The binder covers a helical face of a four helix bundle protein from Bacteroidota, mostly near the end of the target chain, where leucines, isoleucines and tyrosines lie among lysines and glutamates. It is a 90-residue minibinder that meets this surface mainly with helices 1 and 3. All structures and outcomes here come from computer prediction, with nothing measured in the lab.

Target (possibly one domain of the protein): MNNEQMSNNIILDKTYSFAVLMVRRSQKLVSEKKEYVLSKQILRSGTSIGANTEEAVGGISKKDFIAKLSIAYKEARETKYWLRILKDTGYISENEFQKYYTQSLILQEAIYKRECQTTKHI

Starting binder: MSKEEVRKMNREAYEFLKSLIEDEIEDFEQSNGEDDEIIRKIIKALRKTLKKMKEILDDDSSSSEEFEIEMERALRLFRLLMRHVEKLDQ

Structure prediction before any mutation:
């Protein structure tokens, strides 16, 4: 397994794990807080980070790879936006916010790194 | 969320970010024969910050707030490193 495959495997694994956390958080917003609107927003954006990363890795060109990772990056930014709203409206605690927000930030930087690595070899 | 769950997540976040940073440093050192003073200073600061984060995680009396301050610093320094490495490749 070469360095590129190892880097893709890591980001695929981490974005998937984050997607699972977002699914579970969305479920709790529905069941515990009866919040049905913001829960759908964060579910979509939070799982789309990994979905677009999967599409990037499955693509046939470096141009397509970078384009799909750019979408994944934007979804990570959108997820942070929803997390701030959920915190400021009292739907999630400060501790929960910091946990998810930090993970989304690290994913953002990991995606940026993969984009830089790919651009370097074009 | 329990203190133990928070501590576990902080350690997982640390290990992930550490792996990204170390990979970036290794790639730079293998690809460039030239020393860059600015990049060396950023790398030194990153290593110091990672060490402090580990010390905080290993100290049961430390707070999650202390960890988050250092994590934010590490993320800012990591972005700065990647941007400077990118400029050298242009």
């Amino acid at each position: 397994m070469n360095n590129e495959q190892m880097s893709n495997n890591i980001i695929l694994d981490k974005t998937y794990s984050f997607a699972v956390l977002m699914v579970r958080r969305s479920q709790k917003l529905v069941s515990e807080k009866k919040e049905y609107v913001l829960s759908k927003q964060i579910l979509r954006s939070g799982t789309s980070i990994g979905a677009n990363t999967e599409e990037a890795v499955g693509g046939i060109s470096k141009k397509d790879f970078i384009a799909k990772l750019s979408i994944a990056y934007k979804e990570a930014r959108e997820t942070k936006y929803w997390l701030r709203i959920l915190k400021d409206t009292g739907y999630i605690s400060e501790n929960e916010f910091q946990k998810y927000y930090t993970q989304s930030l690290i994913l953002q930087e990991a995606i940026y790194k993969r984009e830089c690595q790919t651009t370097k070899h074009i | 969320m329990s203190k133990e769950e928070v501590r576990k997540m902080n350690r997982e976040a640390y290990e992930f970010l550490k792996s990204l940073i170390e990979d970036e440093i290794e790639d730079f050192e293998q690809s460039n024969g030239e020393d860059d003073e600015i990049i060396r200073k950023i790398i030194k600061a990153l290593r110091k910050t990672l060490k402090k984060m580990k010390e905080i995680l290993d100290d049961d009396s430390s707070s999650s707030e202390e960890f988050e301050i250092e994590m934010e610093r590490a993320l800012r320094l990591f972005r700065l490193l990647m941007r400077h490495v990118e400029k050298l490749d242009q």

Each mutant is compared with the baseline, the best design so far. Edited residues always belong to the binder, and the residues they touch belong to the target.

## Mutant 1

Glutamine goes in place of Ser31, which has no steady contact, and methionine in place of Phe78, which rests against Glu109. Predicted binding is reduced. Gln31 only grazes Lys120 and Met78 only grazes Glu109, so losing the ring's broad surface may be the cost.

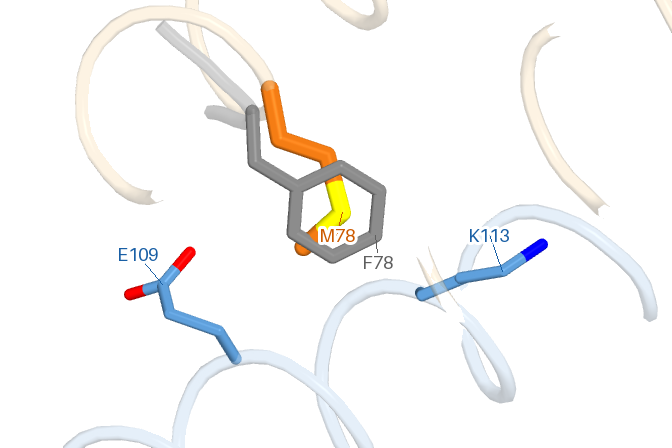
Methionine in place of Phe78 by Glu109 and Lys113, with the old side chain gray, the new one orange and target residues blue. In every panel, a dashed line is a polar contact in that particular model; the description keeps to bonds found in a majority of the models.

## Mutant 2

This one has aspartate in place of Glu15, which lacks a steady partner, and glutamine in place of Glu86, which hydrogen bonds to Tyr112. It comes out ahead in the prediction and becomes the baseline. Gln86 keeps the bond without a charge and Asp15 stays off the target, so the contacts don't explain the gain.

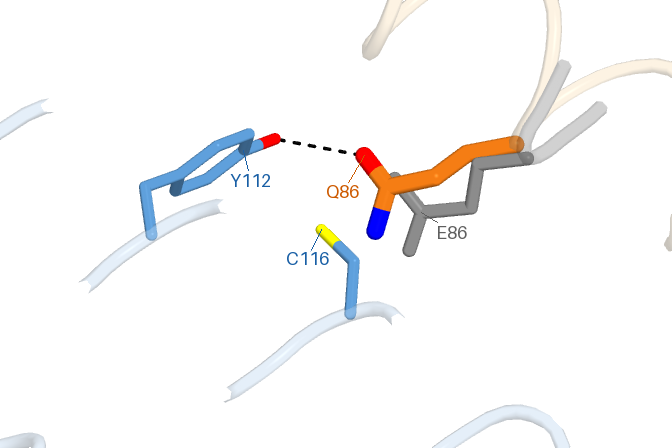
Glutamine in place of Glu86, with target Tyr112 and Cys116.

## Mutant 3

The edits are glutamine in place of Ala13, which brushes Ile106, and aspartate in place of Arg83, which brushes Tyr112. Predicted affinity is lower. Asp83 has no steady contact, while Gln13 hydrogen bonds to Gln103 and the Lys99 backbone. The binder shifts and its Leu20 leaves the target's Ala110, perhaps because position 13 has little room.

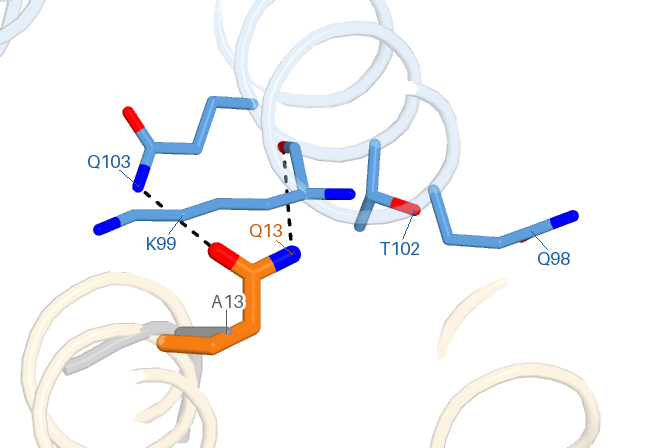
Glutamine in place of Ala13, old binder overlaid on the new pose, with target Lys99, Thr102 and Gln103.

## Mutant 4

Tryptophan goes in place of Glu68, which lies against Gln98, and asparagine in place of Arg79, which pairs with Glu109, hydrogen bonds to Tyr73 and leans on Tyr112. The mutant falls far behind in the prediction. Trp68 touches Gln98 and Thr102, Asn79 reaches only Glu109, and the pose moves. Added bulk or lost reach could be responsible.

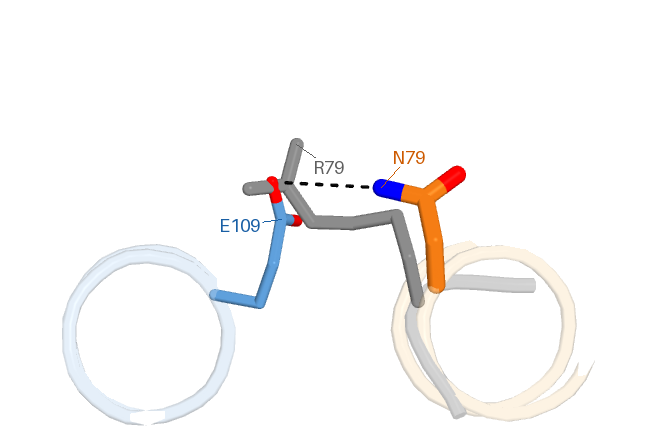
Asparagine in place of Arg79, old binder overlaid on the new pose, with target Glu109.

## Mutant 5

Here we have aspartate in place of Ser31, now grazing Lys120, and phenylalanine in place of Met82, which lies across Tyr112 and Lys113. Predicted binding is sharply reduced. Asp31 has no steady contact, Phe82 keeps only Lys113, and the binder's Asp23 loses its salt bridge to that lysine. A rigid ring may fit less well than flexible methionine.

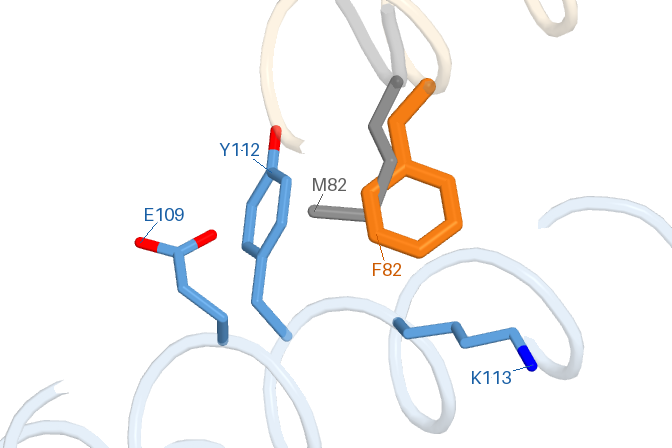
Phenylalanine in place of Met82, with target Glu109, Tyr112 and Lys113.

## Mutant 6

Methionine goes in place of Arg79, the partner of Tyr73, Glu109 and Tyr112, and isoleucine in place of Gln86, bonded to Tyr112. Predicted binding is essentially unchanged, and the baseline stays. In a shifted pose, Met79 lies on Leu105 and Glu109, and Ile86 on Tyr112, Lys113 and Cys116. Nonpolar packing apparently offsets the lost polar contacts.

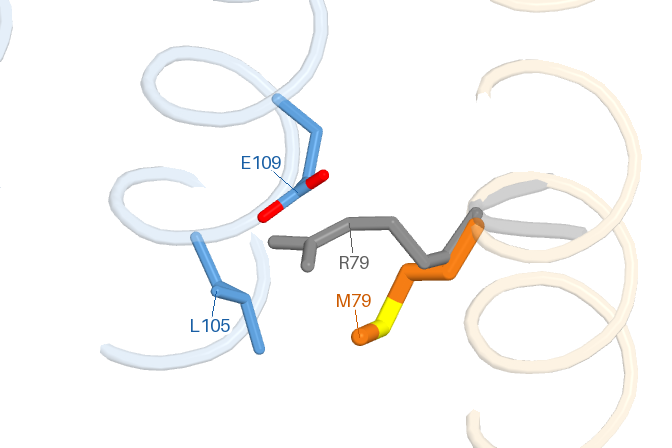
Methionine in place of Arg79, old binder overlaid on the new pose, with target Leu105 and Glu109.

## Mutant 7

This mutant has alanine in place of Glu24, which forms a salt bridge with Lys113, and threonine in place of Glu68, beside Gln98. Predicted affinity is much lower. Thr68 hydrogen bonds to Gln98, and Ala24 touches Lys113 but cannot balance its charge. Removing acids from a lysine-rich face is a plausible cause.

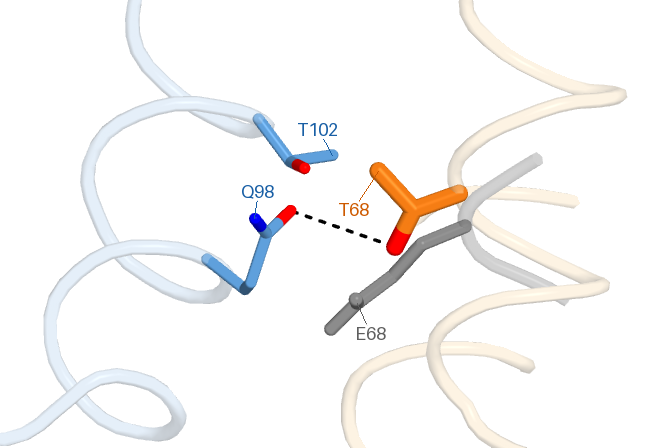
Threonine in place of Glu68, with target Gln98 and Thr102.

## Mutant 8

Phenylalanine goes in place of Glu72, which has no steady partner, and lysine in place of Met82, on Tyr112 and Lys113. The prediction puts this far behind. Phe72 reaches Tyr101 and Leu105, and Lys82 adds a salt bridge to Glu109. Those look like gains, but a positive charge against Lys113 may cost more.

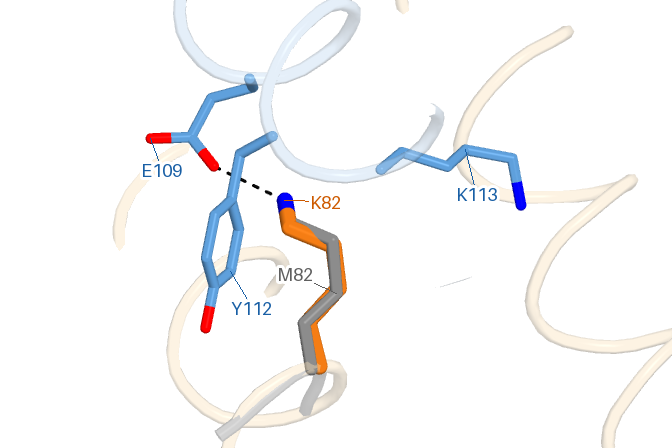
Lysine in place of Met82, with target Glu109, Tyr112 and Lys113.

## Mutant 9

The edits are arginine in place of Glu72, normally off the target, and serine in place of Gln86, bonded to Tyr112. Predicted binding is reduced. Arg72 hydrogen bonds to Gln98 and lies along Tyr101 and Leu105, while Ser86 loses contact. Serine may be too short, or the charge reversal unwelcome.

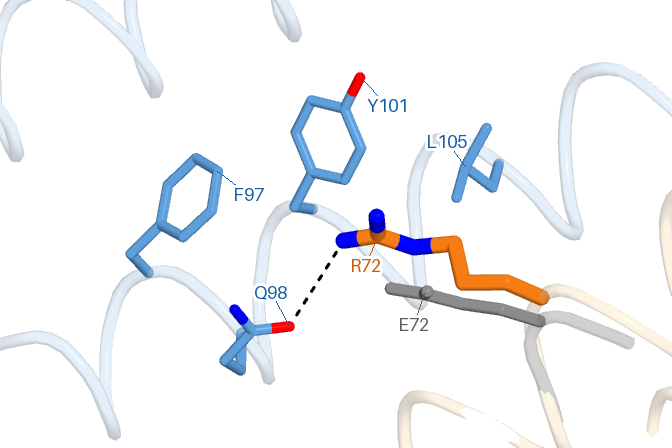
Arginine in place of Glu72, with target Gln98, Tyr101 and Leu105.

## Mutant 10

Histidine goes in place of Phe78 and serine in place of Arg79, both of which contact Glu109. Predicted affinity is far lower. The binder cannot be placed with confidence, so new contacts are unknown. Making both neighbors smaller and polar probably strips away too much packing.

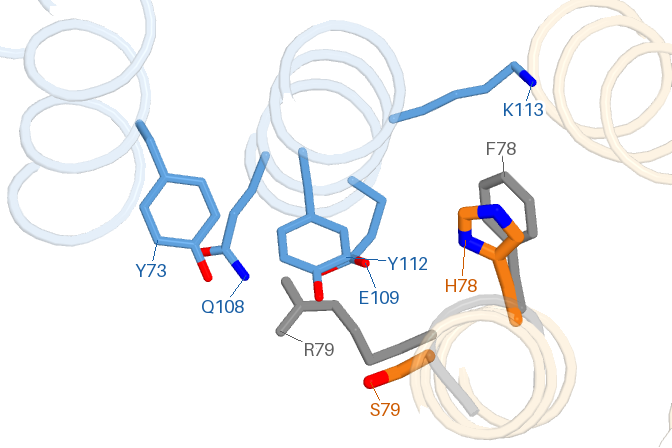
Histidine in place of Phe78 and serine in place of Arg79, overlaid on the earlier pose, with target Tyr73, Glu109 and Tyr112.

## Mutant 11

Next is aspartate in place of Leu75, which sits on Leu105, Ile106 and Glu109, with tryptophan in place of Phe78, also on Glu109. It ends up far behind in the prediction. The binder moves, leaving Asp75 at Thr102 and Trp78 at Ile106. An acid likely suits neither the hydrophobic patch nor Glu109, though the larger ring may contribute.

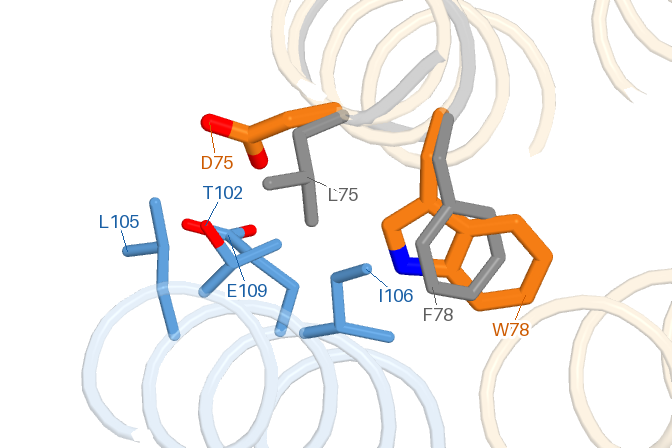
Aspartate in place of Leu75 and tryptophan in place of Phe78, old binder overlaid on the new pose, with target Thr102, Leu105, Ile106 and Glu109.

## Mutant 12

Isoleucine goes in place of Phe78, against Glu109, and glutamine in place of Asp89, against Lys120. Predicted binding is greatly reduced, and no reliable pose emerges. Hydrophobicity alone may not substitute for the flat ring, but the lost charge near Lys120 could also matter.

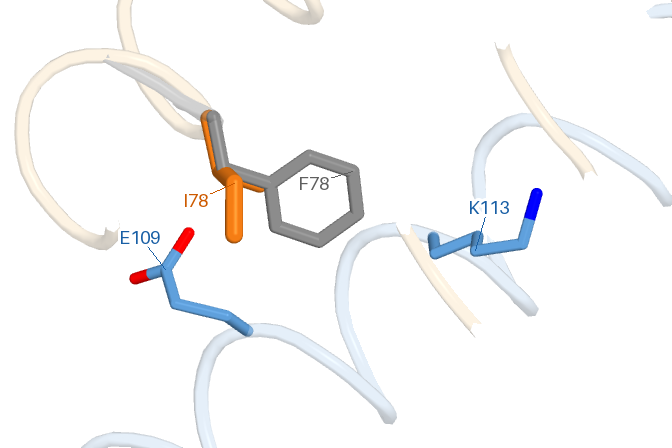
Isoleucine in place of Phe78, overlaid on the earlier pose, with target Glu109 and Lys113.

## Mutant 13

This one has threonine in place of Met71, which covers Thr102 and Ile106, and lysine in place of Met82, on Tyr112 and Lys113. Predicted affinity drops steeply. Thr71 hardly reaches Thr102, while Lys82 again pairs with Glu109. That salt bridge evidently cannot make up for replacing both methionines.

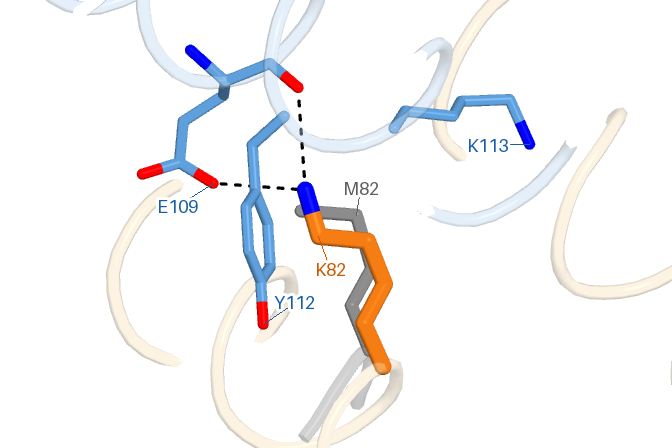
Lysine in place of Met82, with target Glu109, Tyr112 and Lys113.

## Mutant 14

Alanine goes in place of Glu24, paired with Lys113, and leucine in place of Met82, on Tyr112 and Lys113. The mutant comes out far behind in the prediction. Leu82 keeps methionine's partners and Ala24 merely touches Lys113. The missing salt bridge is a suspect, as in mutant 7, though leucine's branched shape is not ruled out.

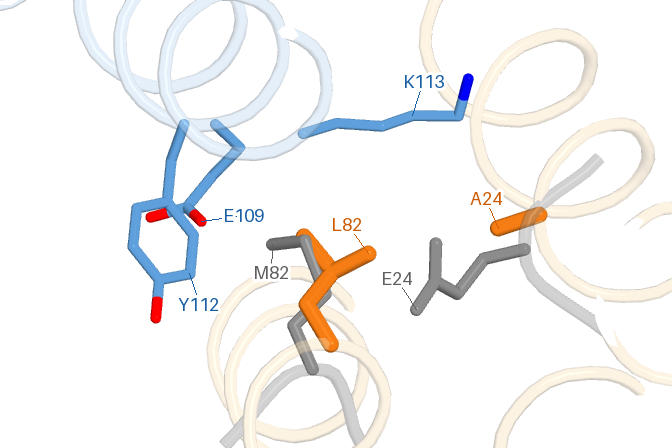
Leucine in place of Met82 and alanine in place of Glu24, with target Glu109, Tyr112 and Lys113.

## Mutant 15

The edits are tyrosine in place of Leu20, which sits on Ala110, and asparagine in place of Arg83, which grazes Tyr112. Predicted binding is heavily reduced, with the binder's placement left uncertain. Tyrosine may be too large for the space over Ala110.

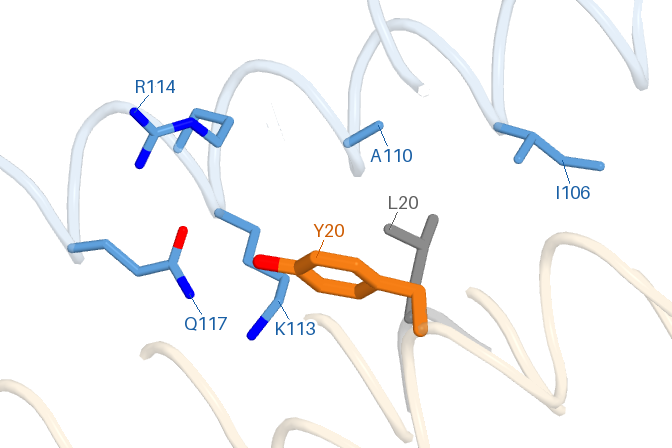
Tyrosine in place of Leu20, overlaid on the earlier pose, with target Ile106, Ala110 and Lys113.

## Mutant 16

Tyrosine goes in place of Phe16, nestled among Ile10, Lys14, Ile106 and Ala110, and proline in place of Glu24, paired with Lys113. Predicted affinity is far lower, and there is no dependable pose. A hydroxyl in a greasy pocket could do this, as could a proline that removes the salt bridge and strains helix 1.

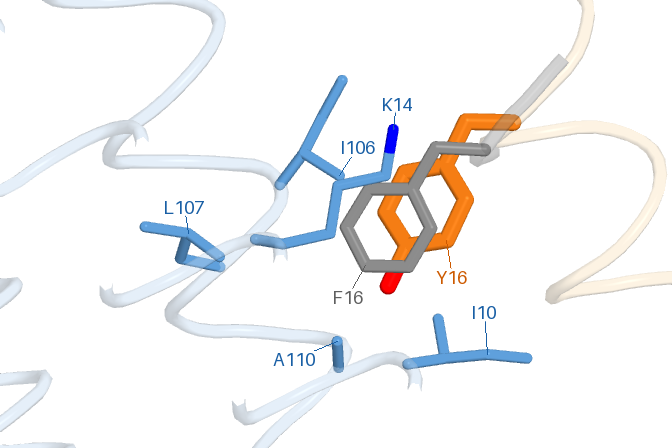
Tyrosine in place of Phe16, with target Ile10, Lys14, Ile106 and Ala110.

## Mutant 17

Here we have isoleucine in place of Leu20, on Ala110, and glutamate in place of Asp27, lightly touching Lys113 and Gln117. It comes out behind in the prediction. The pose shifts: Ile20 moves to Lys14 and Ile106, and Glu27 bonds to Ser7 and Lys113. Helix 1 seems sensitive even to conservative changes of shape.

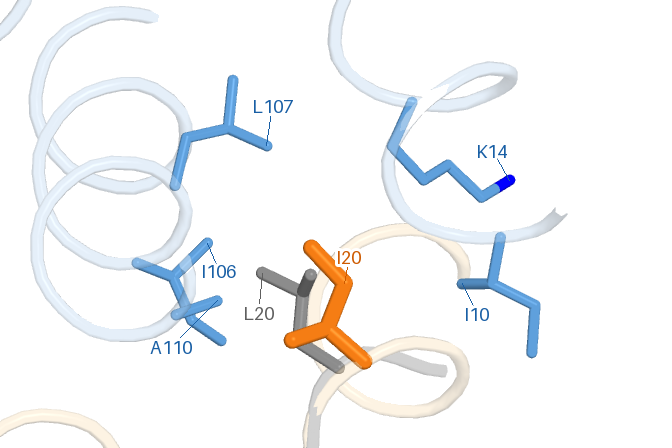
Isoleucine in place of Leu20, old binder overlaid on the new pose, with target Lys14, Ile106 and Ala110.

## Mutant 18

Aspartate goes in place of Ser64, which has no steady contact, and in place of Arg83, which grazes Tyr112. Predicted binding is improved, making this the baseline. Asp64 forms a salt bridge with Lys99 and Asp83 hydrogen bonds to Tyr112. Extra negative charge probably complements the target's lysines, though neither edit is tested alone, and Asp83 made no such bond in mutant 3.

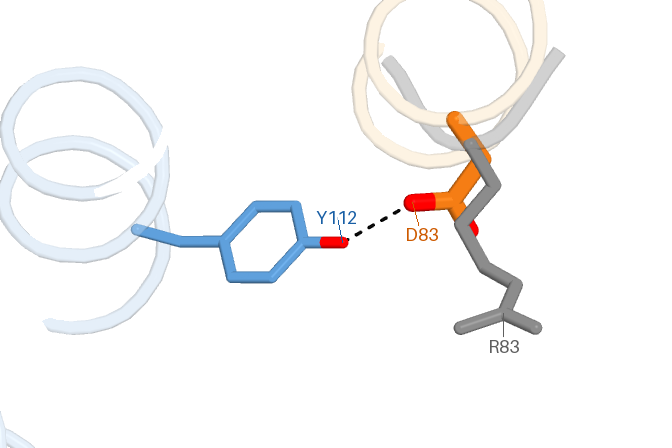
Aspartate in place of Arg83, with target Tyr112.

## Mutant 19

Glutamine goes in place of Ala13, which brushes Ile106, and histidine in place of Glu72, which lacks a steady partner. Predicted affinity is much lower. His72 hydrogen bonds to Gln98, and Gln13 again bonds to Gln103 and the Lys99 backbone. The binder shifts as in mutant 3, suggesting that these bonds come at the expense of the overall fit.

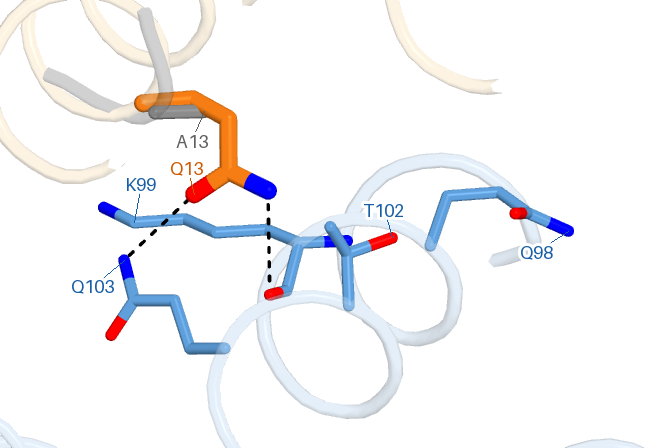
Glutamine in place of Ala13, old binder overlaid on the new pose, with target Gln98, Lys99 and Gln103.

## What this target wants

The best design is mutant 18, carrying Asp15, Asp64, Asp83 and Gln86. Its interface is confidently modelled, and its predicted binding is far better than the start's.

Final binder: MSKEEVRKMNREAYDFLKSLIEDEIEDFEQSNGEDDEIIRKIIKALRKTLKKMKEILDDDSSSDEEFEIEMERALRLFRLLMDHVQKLDQ

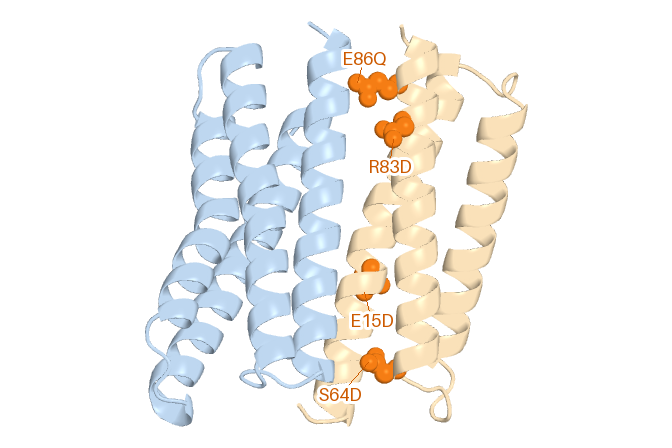
The final complex, target pale blue and binder pale orange, with side chains that differ from the start as orange spheres.

Edits came in pairs, so single-position preferences are inferences. The predictions favor keeping the binder's hydrophobic center: Phe16 and Leu20 over the target's Ile106 and Ala110, Met71 and Leu75 along Thr102, Leu105 and Ile106, Phe78 against Glu109, and Met82 across Tyr112 and Lys113.

Around that center, they favor binder acids facing target lysines: Asp23 and Glu24 at Lys113, Asp64 and Glu68 at Lys99, and Asp89 at Lys120. Near the target's Tyr112, they favor aspartate at binder position 83 when paired with Asp64. Positions 79 and 86 seem to need reach, with arginine and glutamine doing about as well as methionine and isoleucine together.

The predictions disfavor charges or reshaped side chains in the center, glutamine at position 13, and losing Glu24 or Glu72. New contacts often accompany lower predicted affinity, so the edits to prefer are those that complement the rim while leaving the central packing in place.